Engineer: The target is a Por secretion system C-terminal sorting domain-containing protein from Flavobacteriaceae, possibly just one domain of it. Its sequence is: MKEKYLYIFLLFIITSFSVQAQTAKNSGIAEQTKTENPLEKVQIYPNPVTGGKIYVNAENSSFKTIELYDMLGKRILVTEMNNYQKEINVSNLKAGVYILKLSEKNNSITRKIIIK

The binder is a nanobody that starts as: QVQLQESGGGLVQPGGSLRLSCAASGFTFSSSDMYWVRQAPEKGLEWVSTINPGGSETYYKDSVKGRFTVSRDNAKNTLYLQMNSLKPEDAAQYYCATMLEVSGKFKLYRGQGTQVTVSS

Folding the sequences together gives this model.
């Protein structure tokens, strides 16, 4: 829904963006528009986690909240970043699949994290 | 609506094998990470295995690595778990699962599960 609306919005606003945003692998009916949300360019690594730590590299130093949820939706960690990189210690978490949510004032993204 | 239907469970002796299947519909299976999770009596859900959309990346809980193999057939919207060298501690209800974002929150979807019993 929002993704399709965002594509139309991008074409309406900024033509120079459309070239790089047109990686032919859209999320289909549920895909697209990664270039308009600046949080989509954030790198979160390694995945799978191999050393008990997650690194979040951001495109800017604006204030962001980082939340980690388990498979049942329970929030197990909350932290913040206001720089270009944040290190998160997850060495005490059980192996499994988690959701990392990164948010700022008007934007958020989520990423699936595998802890071995 | 997401639908996941597991099958292939049963009763086996220690050292035996089972192959689980999961028929998926109601979401784009071929672009979704898929999971096997399990639940033993009086325990929480335990992650077992993950496979990426293309099937090229697979991950396993350490206690099953080398014994279990996850695979998928995107043309048939089907997920598989080959379980070899089964142990009593593997006995559980096994669920095929995926995580999808709904109303701004990720949610785990799973089927009703299939029971794996390992008799000692």
């Amino acid at each position: 829904m929002k993704e399709k609306y965002l594509y139309i919005f991008l074409l309406f606003i900024i033509t120079s963006f459309s070239v790089q945003a047109q990686t032919a692998k859209n999320s289909g009916i549920a895909e697209q528009t990664k270039t308009e949300n600046p949080l989509e360019k954030v790198q979160i690594y390694p995945n799978p986690v191999t050393g008990g730590k997650i690194y979040v590299n951001a495109e800017n130093s604006s204030f962001k909240t980082i939340e980690l949820y388990d498979m049942l939706g329970k929030r197990i960690l909350v932290t913040e970043m206001n720089n270009y990189q944040k290190e998160i210690n997850v060495s005490n978490l059980k192996a499994g699949v988690y959701i990392l949510k990164l948010s700022e004032k008007n934007n958020s993204i989520t990423r699936k994290i595998i802890i071995k | 609506q997401v639908q996941l239907q597991e099958s292939g469970g049963g009763l086996v002796q220690p050292g035996g094998s089972l192959r689980l299947s999961c028929a998926a519909s109601g979401f784009t299976f071929s672009s979704s990470d898929m999971y096997w999770v399990r639940q033993a009596p009086e325990k929480g859900l335990e992650w077992v295995s993950t496979i990426n959309p293309g099937g090229s990346e697979t991950y396993y809980k350490d206690s099953v690595k080398g014994r279990f193999t996850v695979s998928r057939d995107n043309a048939k919207n089907t997920l598989y778990l080959q379980m070899n060298s089964l142990k009593p501690e593997d006995a559980a209800q096994y669920y095929c699962a995926t995580m999808l974002e709904v109303s701004g929150k990720f949610k785990l979807y799973r089927g009703q599960g299939t029971q794996v019993t390992v008799s000692s």

Where does it sit?

Analyst: On a largely hydrophobic patch of the target, formed by Gly96, Val97, Ile99, Thr110, Lys112, Ile114 and Ile115 in strands, and Pro48, Met71, Leu72, Ala95 and Lys116 in loops. All structures and outcomes here are computed predictions, untested by experiment.

Engineer: What does Phe106Glu, in the binder's CDR3, do?

Analyst: Predicted binding is reduced. The phenylalanine rests against the target's Ile99, Thr110 and Lys112, whereas with glutamate the nanobody has no reliable placement. A possible charge pair with the lysine apparently cannot replace the ring's packing. The starting design remains the baseline.

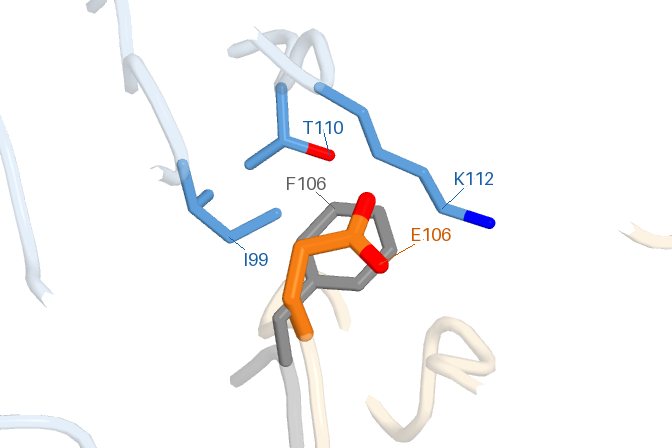
Phe106Glu is overlaid on the earlier pose, with the old side chain gray, the new one orange, and target Ile99, Thr110 and Lys112 blue. Throughout, dashed lines are the polar contacts of just the one model drawn; the text follows the consensus of the predictions, so the two can differ.

Engineer: And Phe106Tyr at the same position?

Analyst: This candidate is a better predicted binder and becomes the baseline. Tyrosine keeps the ring against the same target residues. Its hydroxyl may suit the partly polar surroundings of Thr110 and Lys112, though no new contact accounts for the gain.

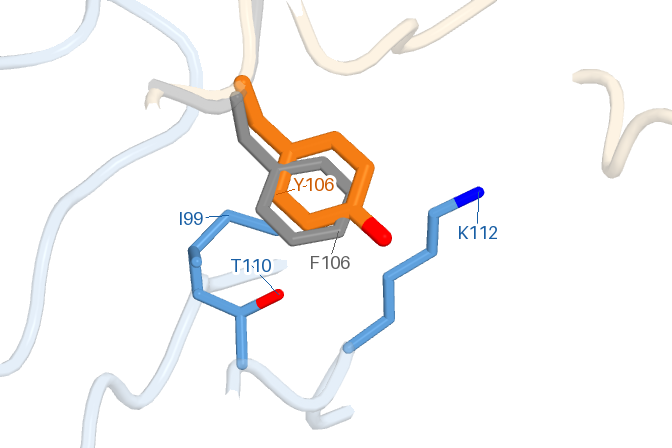
Phe106Tyr is shown beside target Ile99, Thr110 and Lys112.

Engineer: How does Glu101Leu, also in CDR3, fare?

Analyst: It is predicted to strengthen binding, and is carried forward. The glutamate has no consistent partner, while leucine just grazes the target's Thr110. So light a touch explains little, and removing an unpaired charge near the interface may matter as well.

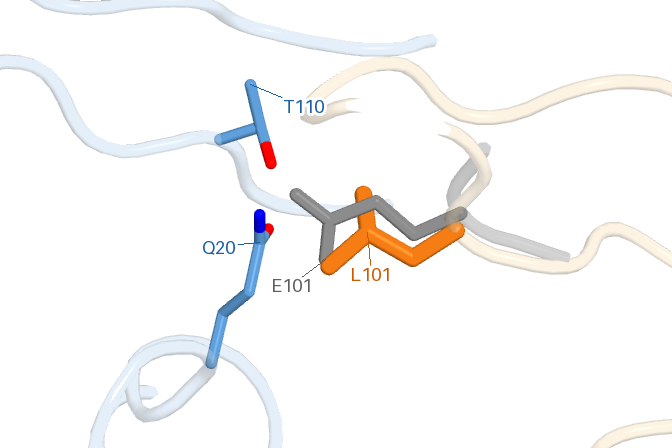
Glu101Leu appears with target Gln20 and Thr110, the old binder overlaid on the new pose.

Engineer: What about Leu108Phe, further along that loop?

Analyst: Predicted binding is improved, so the mutation joins the baseline. Leucine lies against the target's Met71, and phenylalanine reaches both Met71 and Leu72. The larger ring probably covers more of this hydrophobic loop, shielding it from water.

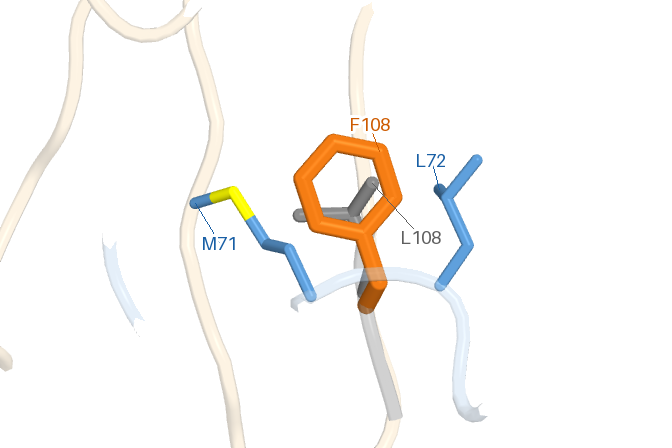
Leu108Phe appears with target Met71 and Leu72, the old binder overlaid on the new pose.

Engineer: What happens with Ser31Lys in CDR1?

Analyst: Predicted binding is essentially unchanged, and the baseline keeps serine. Neither side chain makes a lasting contact with the target, so the added charge presumably has little to act on.

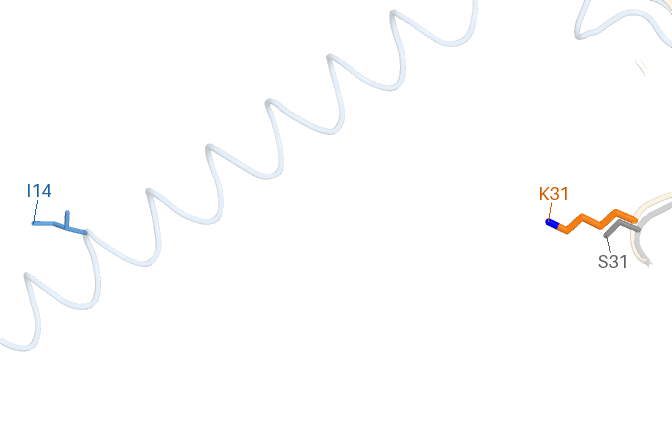
Ser31Lys is shown with target Ile14.

Engineer: And Tyr59Met in CDR2?

Analyst: That is predicted to weaken binding greatly, so tyrosine stays. Its ring lies against the target's Pro48 and Ile114. Methionine holds only Ile114, and the nanobody shifts on the target. Touching both residues may help fix the binder's orientation.

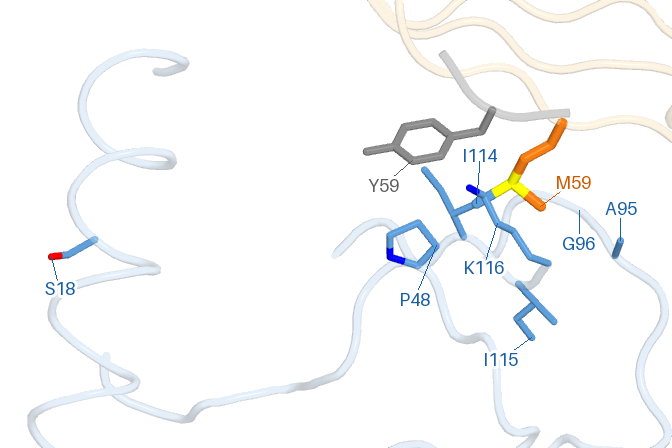
Tyr59Met is shown among target residues including Pro48, Ile114 and Lys116.

Engineer: Back in CDR3, what does Met99Leu give?

Analyst: A better predicted binder, which becomes the baseline. Methionine packs against the target's Met71 and Ile99. Leucine keeps both and adds packing against Lys112. Its branched, less flexible side chain plausibly fits this space more snugly while staying hydrophobic.

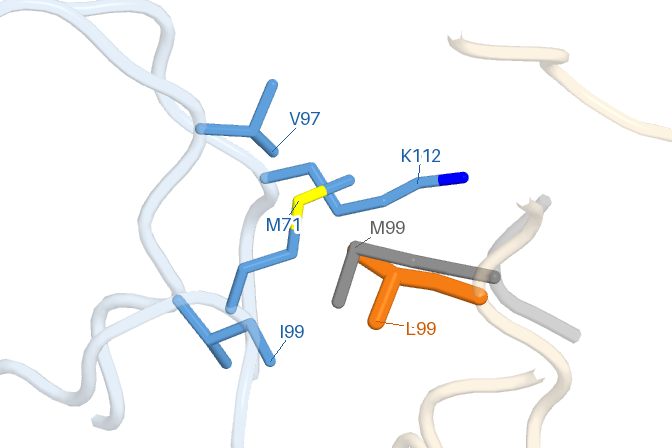
Met99Leu is shown with target Met71, Val97, Ile99 and Lys112.

Engineer: How does Tyr106Gln compare with that baseline?

Analyst: Predicted binding is reduced, and tyrosine is retained. Glutamine still meets the target's Ile99 and forms a hydrogen bond to Thr110, but loses the ring's packing on Thr110 and Lys112. Elsewhere, the binder's Leu45 gains contact with the target's Leu72. These additions seem to be worth less than a broad aromatic face.

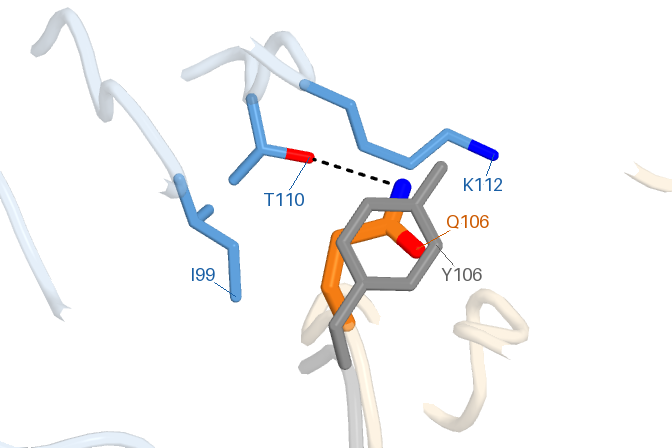
Tyr106Gln is drawn beside target Ile99, Thr110 and Lys112.

Engineer: What is the result of Leu99Trp in CDR3?

Analyst: The candidate is a much poorer predicted binder and is set aside. Leucine nestles among the target's Met71, Ile99 and Lys112, but with tryptophan no dependable bound arrangement emerges. The double ring is probably too bulky for that space.

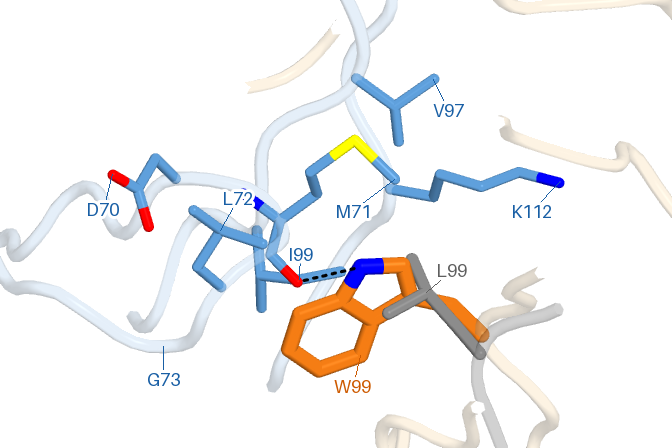
Leu99Trp is shown among target residues including Met71, Val97, Ile99 and Lys112.

Engineer: And Tyr35Ile, in CDR1?

Analyst: It is predicted to diminish binding, so the baseline stands. By this stage the tyrosine contacts the target's Met71 and Val97. Isoleucine only brushes Val97, and the binder's Trp47 loses its own contact with that valine. The shorter side chain likely lacks the reach to hold this cluster together.

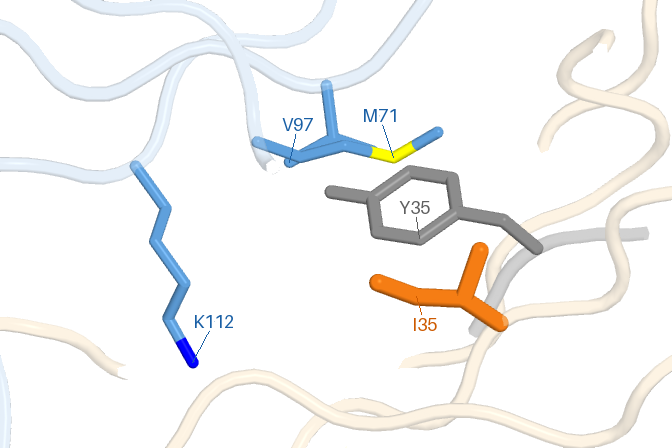
Tyr35Ile is shown with target Met71, Val97 and Lys112.

Engineer: What does Tyr59Glu do in CDR2?

Analyst: Predicted binding is about the same, and the mutation is not adopted. Like tyrosine, glutamate lies against the target's Pro48 and Ile114, and it adds a salt bridge to Lys116. That bridge may offset the loss of the ring. Set beside methionine, this suggests that keeping both packing contacts matters more than being hydrophobic.

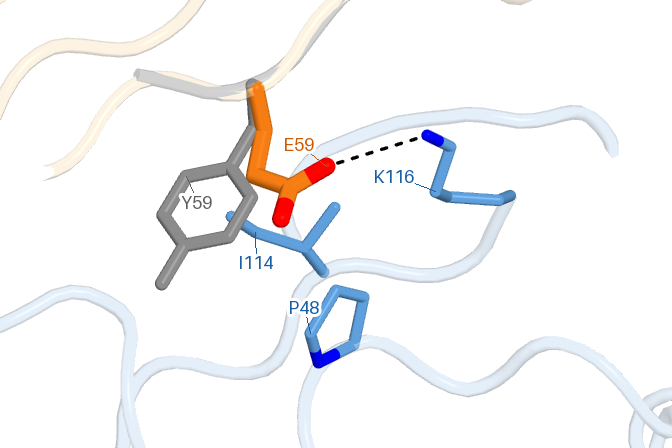
Tyr59Glu appears with target Pro48, Ile114 and Lys116, the old binder overlaid on the new pose.

Engineer: How about Tyr106Thr in CDR3?

Analyst: Predicted binding is sharply reduced, so tyrosine stays. Its ring spans the target's Ile99, Thr110 and Lys112, while the threonine candidate cannot be placed with any certainty. Threonine also carries a hydroxyl, but is probably too short to cover that surface.

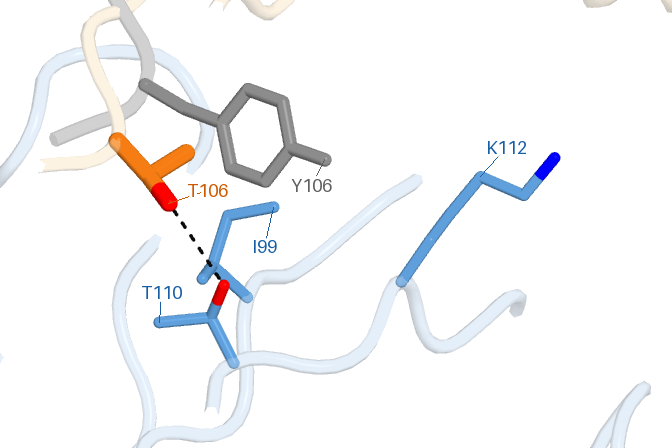
Tyr106Thr is shown beside target Ile99, Thr110 and Lys112.

Engineer: And Leu99Gln in the same loop?

Analyst: It is predicted to weaken binding severely and is dropped. Leucine's packing against the target's Met71, Ile99 and Lys112 gives way to a hydrogen bond with the Met71 backbone. The binder's Tyr35 gains a hydrogen bond to Lys112, while its Thr50 loses contact with the target's Ile114. Burying an amide means stripping away its water, a cost the new bonds probably fail to repay.

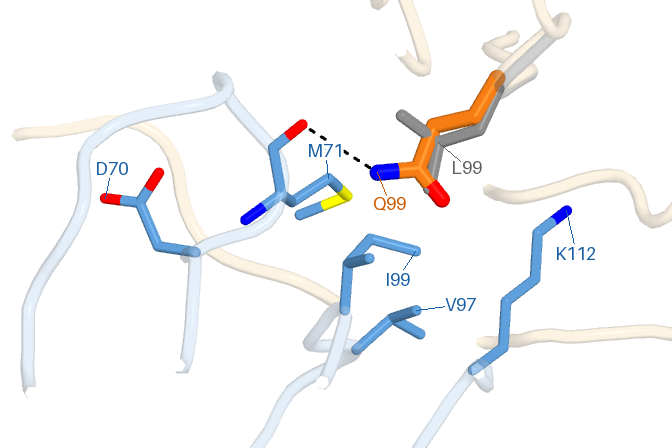
Leu99Gln appears with target Met71, Ile99 and Lys112, the old binder overlaid on the new pose.

Engineer: What comes of Asp33Gln in CDR1?

Analyst: A far poorer predicted binder, leaving the baseline as it is. Aspartate forms a salt bridge with the target's Lys112, whereas neutral glutamine only skims Lys112 and Ile114. The nanobody also moves, and its Leu99 loses contact with the target's Met71. The charge pair may help anchor the surrounding packing.

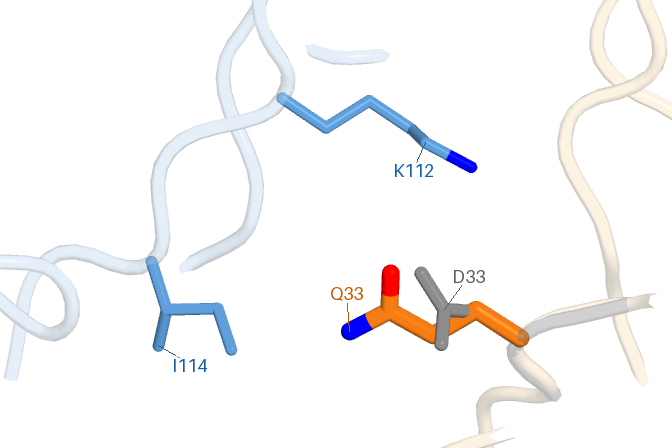
Asp33Gln appears with target Lys112 and Ile114, the old binder overlaid on the new pose.

Engineer: And Asp33Ala?

Analyst: Predicted binding is reduced, though less than with glutamine, and aspartate is kept. Alanine also gives up the salt bridge and scarcely reaches the target's Lys112. Both results point to the value of the charge, and glutamine's extra bulk may further disturb the fit.

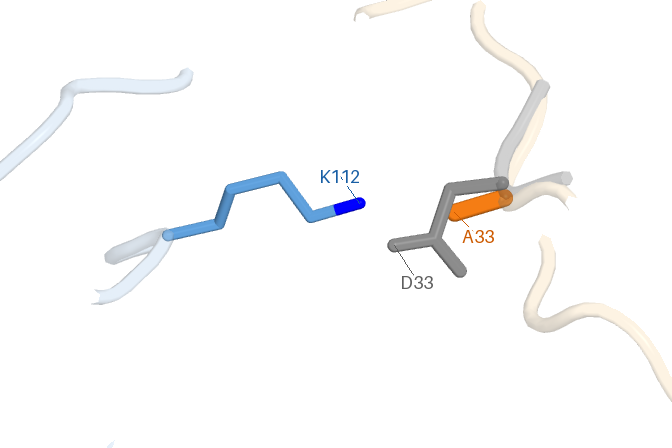
Asp33Ala is shown with target Lys112.

Engineer: What does Tyr106Glu do in CDR3?

Analyst: It is predicted to diminish binding greatly and is not kept. Without the ring against the target's Ile99, Thr110 and Lys112, the nanobody finds no convincing position. Similarly sized glutamine does less harm, which suggests that a negative charge is unwelcome here despite the nearby lysine.

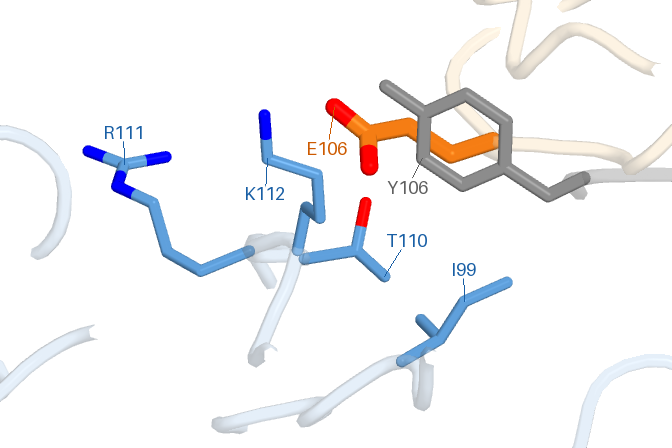
Tyr106Glu is shown with target Ile99, Thr110, Arg111 and Lys112.

Engineer: Which design comes out best overall?

Analyst: The one combining Met99Leu, Glu101Leu, Phe106Tyr and Leu108Phe, all in CDR3. It is a far better predicted binder than the start, with a confidently modelled interface. Its sequence is: QVQLQESGGGLVQPGGSLRLSCAASGFTFSSSDMYWVRQAPEKGLEWVSTINPGGSETYYKDSVKGRFTVSRDNAKNTLYLQMNSLKPEDAAQYYCATLLLVSGKYKFYRGQGTQVTVSS

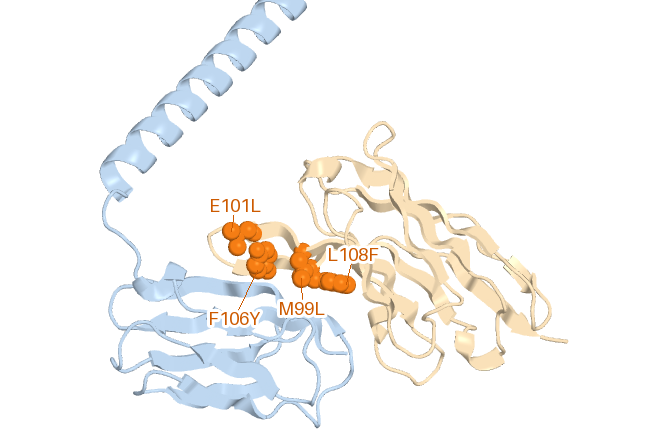
The final complex shows the target in pale blue and the binder in pale orange, with the mutated side chains as orange spheres.

Engineer: So what does this target want from a binder?

Analyst: The predictions favor closely fitted hydrophobic packing beside a salt bridge from the binder's Asp33 to the target's Lys112. In CDR3, they favor a medium-sized nonpolar residue at 99, an aromatic ring at 106, preferably tyrosine, and phenylalanine at 108 to cover the target's Met71 and Leu72. Leucine is preferred to glutamate at 101, for less clear reasons.

The binder's Tyr35 extends the packing over the target's Met71 and Val97. Its Val37, Trp47 and Thr50 also line the interface, though no mutation tests them. Binder position 59 accepts tyrosine or glutamate, both of which reach the target's Pro48 and Ile114.

The predictions argue against neutralizing the binder's Asp33, putting a very bulky or polar residue at 99, removing the ring at 35 or 106, or using methionine at 59. At 99 and 106, new hydrogen bonds do not appear to make up for lost packing.